Engineer: How does a small helical binder grip a surface that mixes positive charges, hydrophobic side chains and exposed backbone? That is the problem at this site on the probable inosine/xanthosine triphosphatase from Pyrobaculum neutrophilum.

The target is: MKVAVASRNPNKVRAVEEAYRLFGIPARVSSVDKPPSLPPQPVGLEAVVAGAVERAKAALAAAGEAEHGVGIEAGALEAGGRHLDVTVAAVADRGGLVTLGFGPAFQIPDVFLGDVLRGVELGVLAERHFGKAAVGYREGIIGLLTRGRVTRLDLNVVAVAMALVPRLPANAQLYRFWKTAP

The starting minibinder is: SEKTLEEAIREVREATARGELNGEEAYFALLDFIAAANDAGRKFSEEEEALQRRVGLEMFADWRREKAENQ

This is the structural model for those sequences.
Amino acid sequence: MKVAVASRNPNKVRAVEEAYRLFGIPARVSSVDKPPSLPPQPVGLEAVVAGAVERAKAALAAAGEAEHGVGIEAGALEAGGRHLDVTVAAVADRGGLVTLGFGPAFQIPDVFLGDVLRGVELGVLAERHFGKAAVGYREGIIGLLTRGRVTRLDLNVVAVAMALVPRLPANAQLYRFWKTAP
Amino acid sequence: SEKTLEEAIREVREATARGELNGEEAYFALLDFIAAANDAGRKFSEEEEALQRRVGLEMFADWRREKAENQ
């Protein structure tokens, strides 16, 4: 299966490869440019979802041979009176179906929250706190906060895997959008 | 009194050479030093920031090689 990802970040490409491999789906993953008007740090769950969906559709449009377009977006959401970083993946196909998956969310450090809500990338803020040596941890602050135990790559893999759940052959009878009208 | 960036790097590298730290532990030991210095209001020069970046990339690359060798 040919799969396109709207990102030049090799870790997002790897996340898609690993997620498809997890379910035994043979995939040849290629990257395309992200849509030019996406904000660097989406704020609000609908903005994060919209960014992921826009990336997935753009990947399909740019890669004519691709059967799936995948978009991965992270951003801020408010839930339970707290602010969280959430990862969202979208998978789009030529039939016009878009499926979504969420990766694990984590609480945004309070010291960064004001800047995050103004749209500053969490990775930029992590570099300010941990210094220029943190540049090697491009997979996001979660890898720094967990001492490499959980990385942005791990969150991206889970998000894409969740977006694939409705597309697994064993689940075809559980989702209405696959069922033939009576 | 105050540990310099070069002294912190040397200590981490020496502990790694003695087998007291692996690549991951060495990388995060350096980051902890820099974070503590920043929290204390210390300012690093442009030369010190360039050193941070170079050493950070080296230690991160070493960690990645160790991880790949263990797969």
């Amino acid at each position: 299966m040919k799969v396109a990802v709207a990102s030049r970040n090799p870790n997002k490409v790897r996340a898609v490869e690993e997620a498809y491999r997890l379910f035994g789906i043979p995939a040849r993953v290629s990257s395309v440019d992200k849509p030019p008007s996406l904000p660097p740090q989406p704020v609000g769950l609908e903005a994060v979802v919209a960014g992921a969906v826009e990336r997935a559709k753009a990947a399909l449009a740019a890669a004519g041979e691709a059967e799936h377009g995948v978009g991965i977006e992270a951003g801020a959401l408010e839930a339970g009176g707290r602010h969280l970083d959430v990862t969202v993946a979208a998978v789009a196909d030529r039939g016009g179906l878009v499926t979504l998956g969420f990766g694990p969310a984590f609480q945004i450090p309070d010291v960064f929250l004001g800047d995050v809500l103004r749209g500053v990338e969490l990775g930029v803020l992590a570099e300010r706190h941990f210094g220029k040596a943190a540049v090697g941890y491009r997979e996001g602050i979660i890898g720094l906060l967990t001492r490499g135990r959980v990385t942005r790559l791990d969150l991206n893999v889970v998000a894409v895997a969740m977006a694939l759940v409705p597309r697994l052959p064993a689940n075809a009878q559980l989702y209405r959008f696959w069922k033939t009208a009576p | 009194s105050e540990k310099t960036l070069e002294e912190a790097i040397r200590e981490v590298r020496e502990a790694t050479a003695r087998g007291e730290l692996n690549g991951e532990e060495a990388y995060f030991a350096l980051l902890d030093f820099i974070a503590a210095a920043n929290d204390a209001g210390r300012k690093f020069s442009e030369e010190e920031e360039a050193l941070q970046r170079r050493v950070g990339l080296e230690m991160f690359a070493d960690w990645r090689r160790e991880k790949a060798e263990n797969q």

Analyst: It meets the site with its second and third helices. All structures and binding effects here are computed, not measured.

Engineer: What does D39L do? The binder's Asp39, in helix 2, has no lasting target contact.

Analyst: The modelled interaction gets stronger, and this mutant becomes the running best. Leu39 rests against target His129, probably adding buried nonpolar surface.

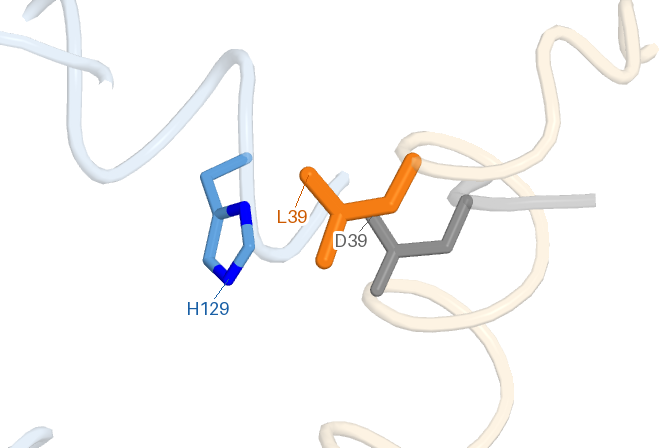
D39L near target His129, with the old side chain gray, the new one orange and target residues blue. In every panel, a dashed line is a polar contact in that particular model; the text counts only contacts that most of the models share.

Engineer: And L39H+F60V? Leu39 touches target His129, while Phe60, in helix 3, lies against target Gly136 and Tyr137.

Analyst: The pair strengthens the modelled interaction, so both edits carry forward. His39 has no steady partner, and Val60 only grazes Gly136. Binder Phe28 gains target Tyr137, but other contacts go, including binder Glu24's salt bridge to target Arg149. The contacts do not explain the gain.

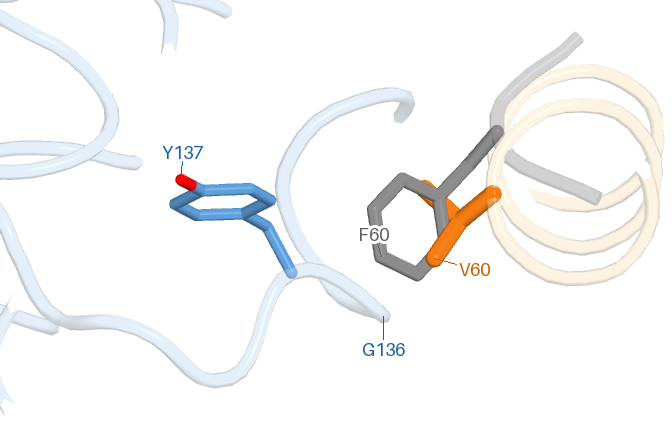
F60V beside target Gly136 and Tyr137.

Engineer: What about Y27F in helix 2? Tyr27 hydrogen-bonds to the backbone of target Ala133 and leans on target Tyr137.

Analyst: The modelled interaction gets weaker, and Tyr27 stays. Phenylalanine keeps the Tyr137 contact but lacks the hydroxyl, so the lost hydrogen bond is the likely cost.

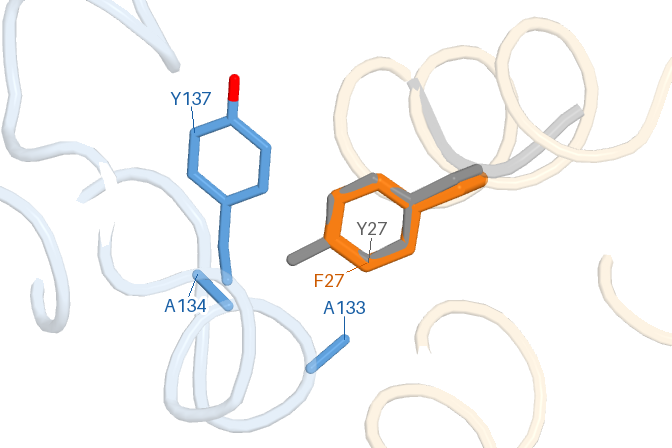
Y27F with target Ala133, Ala134 and Tyr137.

Engineer: Asp32, on the same helix, forms a salt bridge with target Arg147. How does D32Y fare?

Analyst: It weakens the modelled interaction and is dropped. Tyr32 touches target Phe130 and Arg147 and hydrogen-bonds to the backbone of target Leu144 and Leu145. Apparently these do not repay the lost charge pairing.

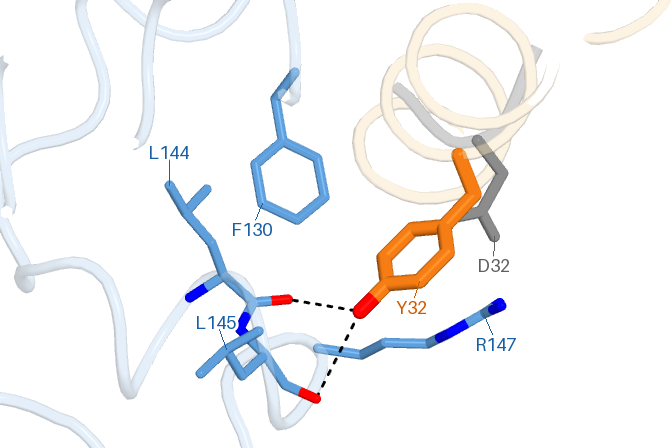
D32Y among target Phe130, Leu144, Leu145 and Arg147.

Engineer: Take R53K+L57D+V60Y, all in helix 3. Arg53 sits near the similarly charged target Lys132, and Leu57 and Val60 just brush target Gly136.

Analyst: The modelled interaction gets stronger, making this the running best. Lys53 lies against Lys132, and Asp57 still skims Gly136. Tyr60 covers target Gly136 and Tyr137 and hydrogen-bonds to the backbone of target Arg138. The binder's Glu24 salt bridge also returns. Tyrosine's ring and hydroxyl plausibly suit this loop, but the credit belongs to the edits together.

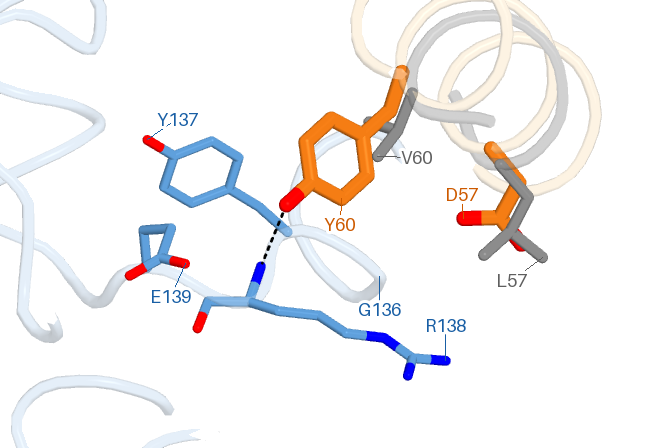
V60Y and L57D with target Gly136, Tyr137, Arg138 and Glu139.

Engineer: His39 still has no steady target partner. What happens with H39L?

Analyst: A slightly stronger modelled interaction results, and the edit is kept. Leu39 meets target His129 again, and binder Ala35 gains target Phe130. Leucine has now outdone both aspartate and histidine here, suggesting a benefit from nonpolar contact.

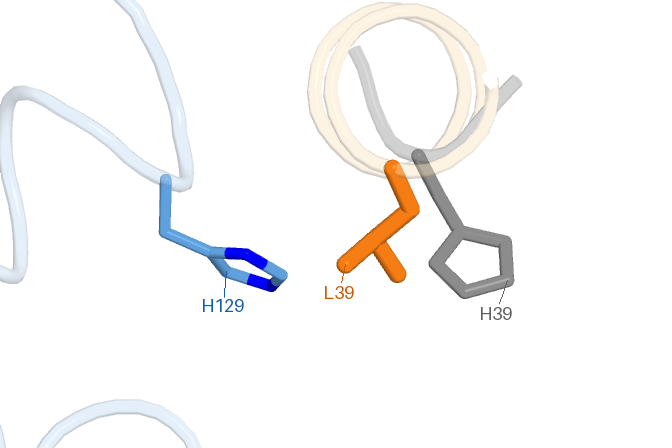
H39L beside target His129.

Engineer: How about F28D+Q52Y? Phe28, in helix 2, rests on target Leu144 and Arg147. Gln52, in helix 3, touches target Lys132 and Ala133 and hydrogen-bonds to the Lys132 backbone.

Analyst: The modelled interaction gets far weaker, so the running best stands. No reliable bound arrangement emerges, leaving the new contacts unknown. Losing hydrophobic cover, losing the backbone bond, or both could be responsible.

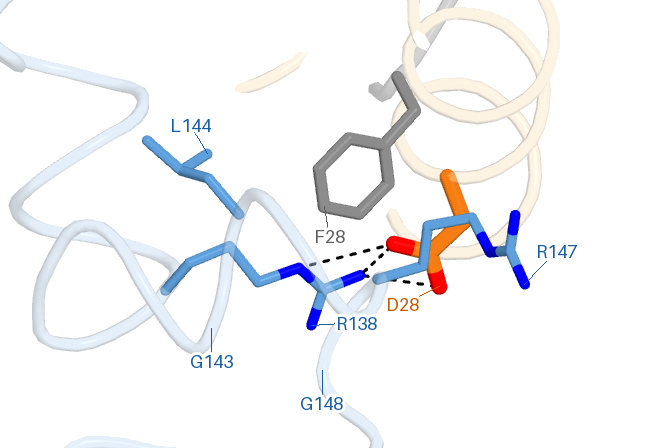
F28D with target Arg138, Gly143, Leu144, Arg147 and Gly148.

Engineer: And I34W+D57T+Y60W? Ile34, in helix 2, contacts target Phe130. Asp57 grazes target Gly136, and Tyr60 holds the target loop from Gly136 to Arg138.

Analyst: This mutant is set aside, with a much weaker modelled interaction. Trp34 reaches target Phe130 and Gly131, Thr57 has no steady contact, and Trp60 keeps Tyr137 without the Arg138 backbone bond. Binder Gln52 gains backbone bonds, while binder Asn38 loses its bond to target His129 and the Glu24 salt bridge goes. The larger rings may shift the fit, though no single edit can be blamed.

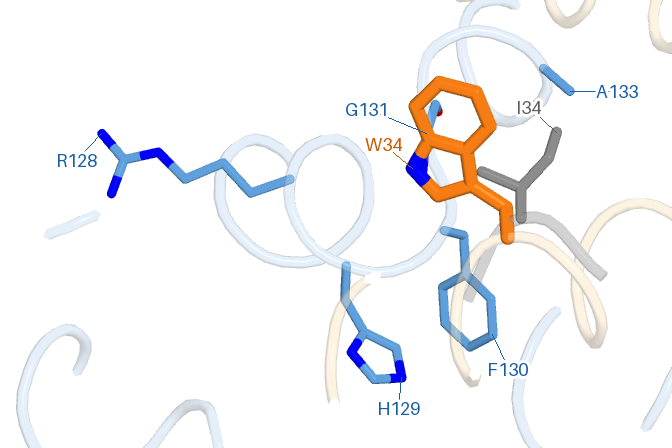
I34W near target Arg128, His129, Phe130, Gly131 and Ala133.

Engineer: Lys53 lies alongside target Lys132. What does K53V change?

Analyst: The modelled interaction is about the same, so Lys53 remains. Val53 touches target Lys132 and Val135, while binder Ala35 loses target Phe130. The positive charge at this position seems dispensable.

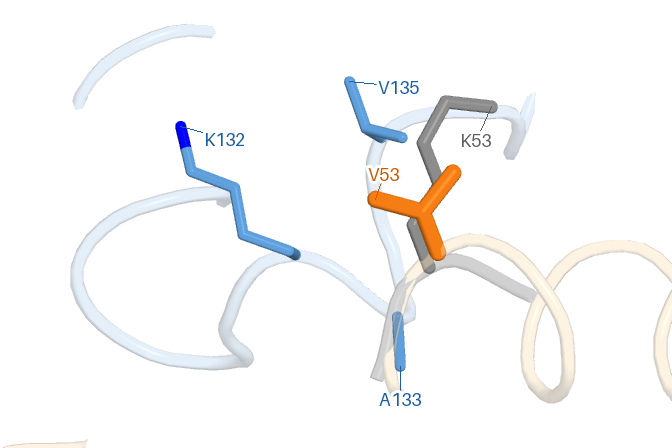
K53V with target Lys132, Ala133 and Val135.

Engineer: Consider A15K+F28W+I34V. Ala15, in helix 1, has no regular target contact, Phe28 meets target Leu144 and Arg147, and Ile34 meets target Phe130.

Analyst: Together they weaken the modelled interaction, and none is kept. Lys15 finds no partner, Trp28 adds target Tyr137, and Val34 retains Phe130. Elsewhere the binder loses its Glu24 salt bridge, Ala35's contact with Phe130 and Trp63's with target Gly148. The changed side-chain sizes may unsettle the neighboring fit.

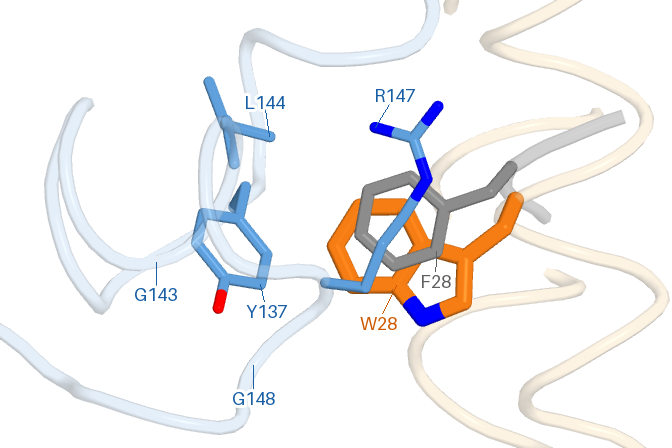
F28W among target Tyr137, Gly143, Leu144, Arg147 and Gly148.

Engineer: What of D32W+A35N+Q52W? Asp32 pairs with target Arg147, Ala35 in helix 2 nestles against target His129 and Phe130, and Gln52 bonds to the backbone of target Lys132.

Analyst: The modelled interaction becomes far weaker, and the running best is unchanged. The binder cannot be placed with confidence. Larger side chains might crowd the interface while removing its polar links, but their effects cannot be separated.

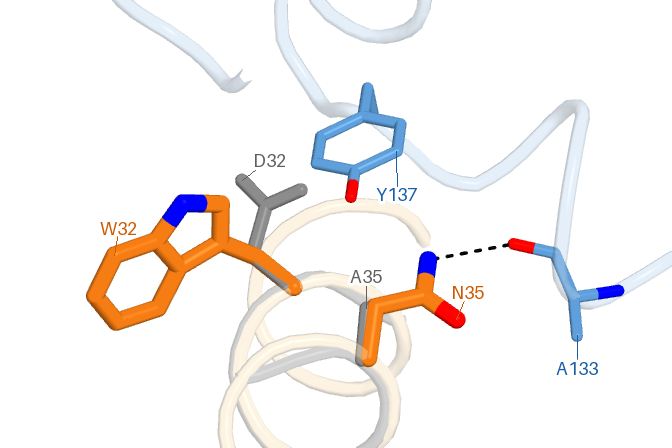
A35N and D32W with target Ala133 and Tyr137, the old binder overlaid on the new pose.

Engineer: Glu24, in helix 2, forms that salt bridge with target Arg149. What follows from E24K?

Analyst: The modelled interaction hardly changes, and Glu24 is retained. Lys24 sits near the positive Arg149 but hydrogen-bonds to the backbone of target Arg147, and binder Phe28 gains target Gly148. These may compensate, or the bridge may contribute little.

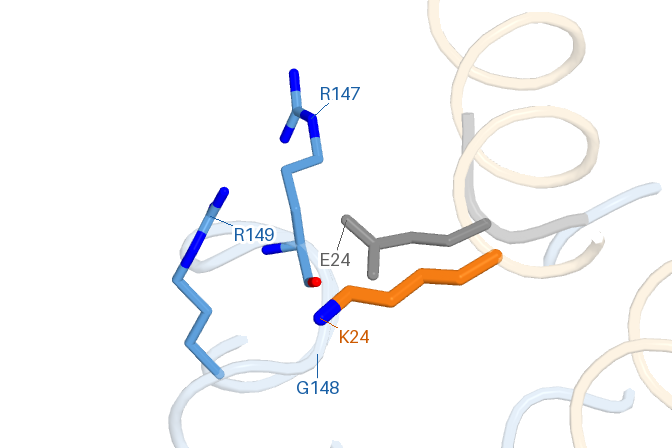
E24K beside target Arg147, Gly148 and Arg149.

Engineer: And E24A+N38H+Q52L? Glu24 pairs with target Arg149. Asn38, in helix 2, bonds to the target backbone at Arg128 and His129, as Gln52 does at Lys132.

Analyst: A far weaker modelled interaction rules this mutant out. There is no trustworthy pose to read contacts from. Since position 24 tolerates lysine, lost backbone bonds at 38 or 52 are the likelier cause, though neither is isolated.

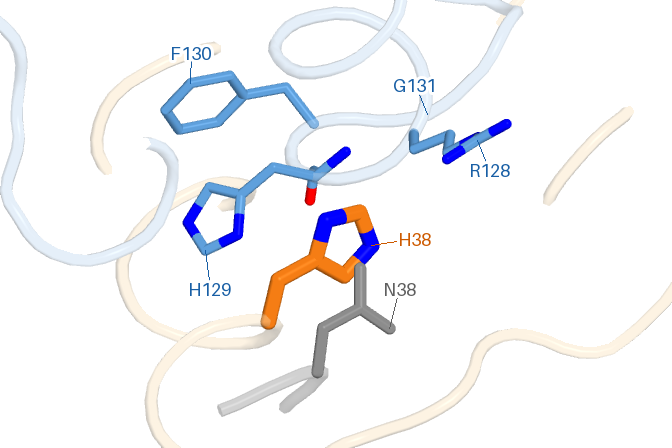
N38H with target Arg128, His129, Phe130 and Gly131.

Engineer: Glu49, in helix 3, touches target Lys132. How does E49Q compare?

Analyst: The modelled interaction stays roughly level, so Glu49 remains. Gln49 keeps the Lys132 contact, suggesting the charge matters little. Binder Tyr27 loses target Tyr137 and binder Tyr60 loses its bond to target Arg138, so those contacts may not be essential.

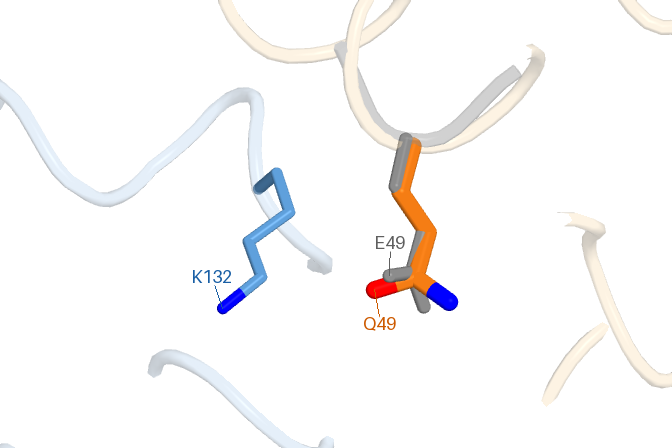
E49Q beside target Lys132.

Engineer: Which design ranks highest overall?

Analyst: The one carrying D39L+R53K+L57D+F60Y relative to the start. Its modelled interaction is far stronger than the starting design's, and its interface is confidently predicted.

Its sequence is: SEKTLEEAIREVREATARGELNGEEAYFALLDFIAAANLAGRKFSEEEEALQKRVGDEMYADWRREKAENQ

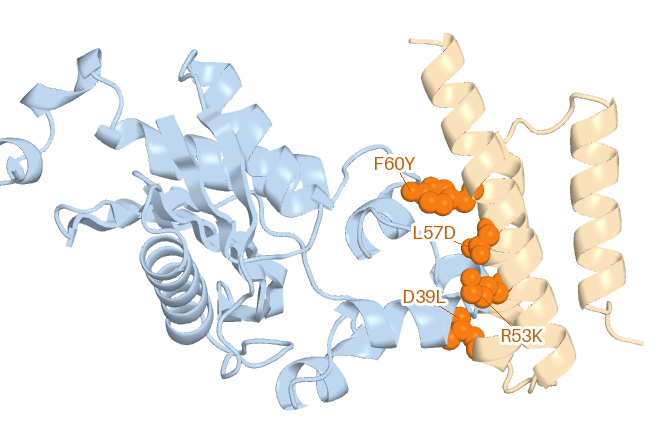
The final complex, with the target pale blue, the binder pale orange and side chains that differ from the start as orange spheres.

Engineer: So what does this target want from a binder?

Analyst: On binder helix 2, the predictions favor tyrosine at 27 to bond with the target's Ala133 backbone, aspartate at 32 facing target Arg147, and leucine at 39 against target His129. Single edits support each.

With less certainty, because the edits come in groups, they favor keeping binder Phe28 against target Leu144, Ile34 and a small Ala35 against target Phe130, and the amides of Asn38 and Gln52 on exposed target backbone. The top design also places Tyr60 along the target's Gly136 to Arg138 loop.

Charge at binder positions 24, 49 and 53 looks negotiable. The predictions disfavor removing Tyr27's hydroxyl, trading Asp32 for an aromatic ring, and combinations that bring tryptophan into the interface or replace Gln52.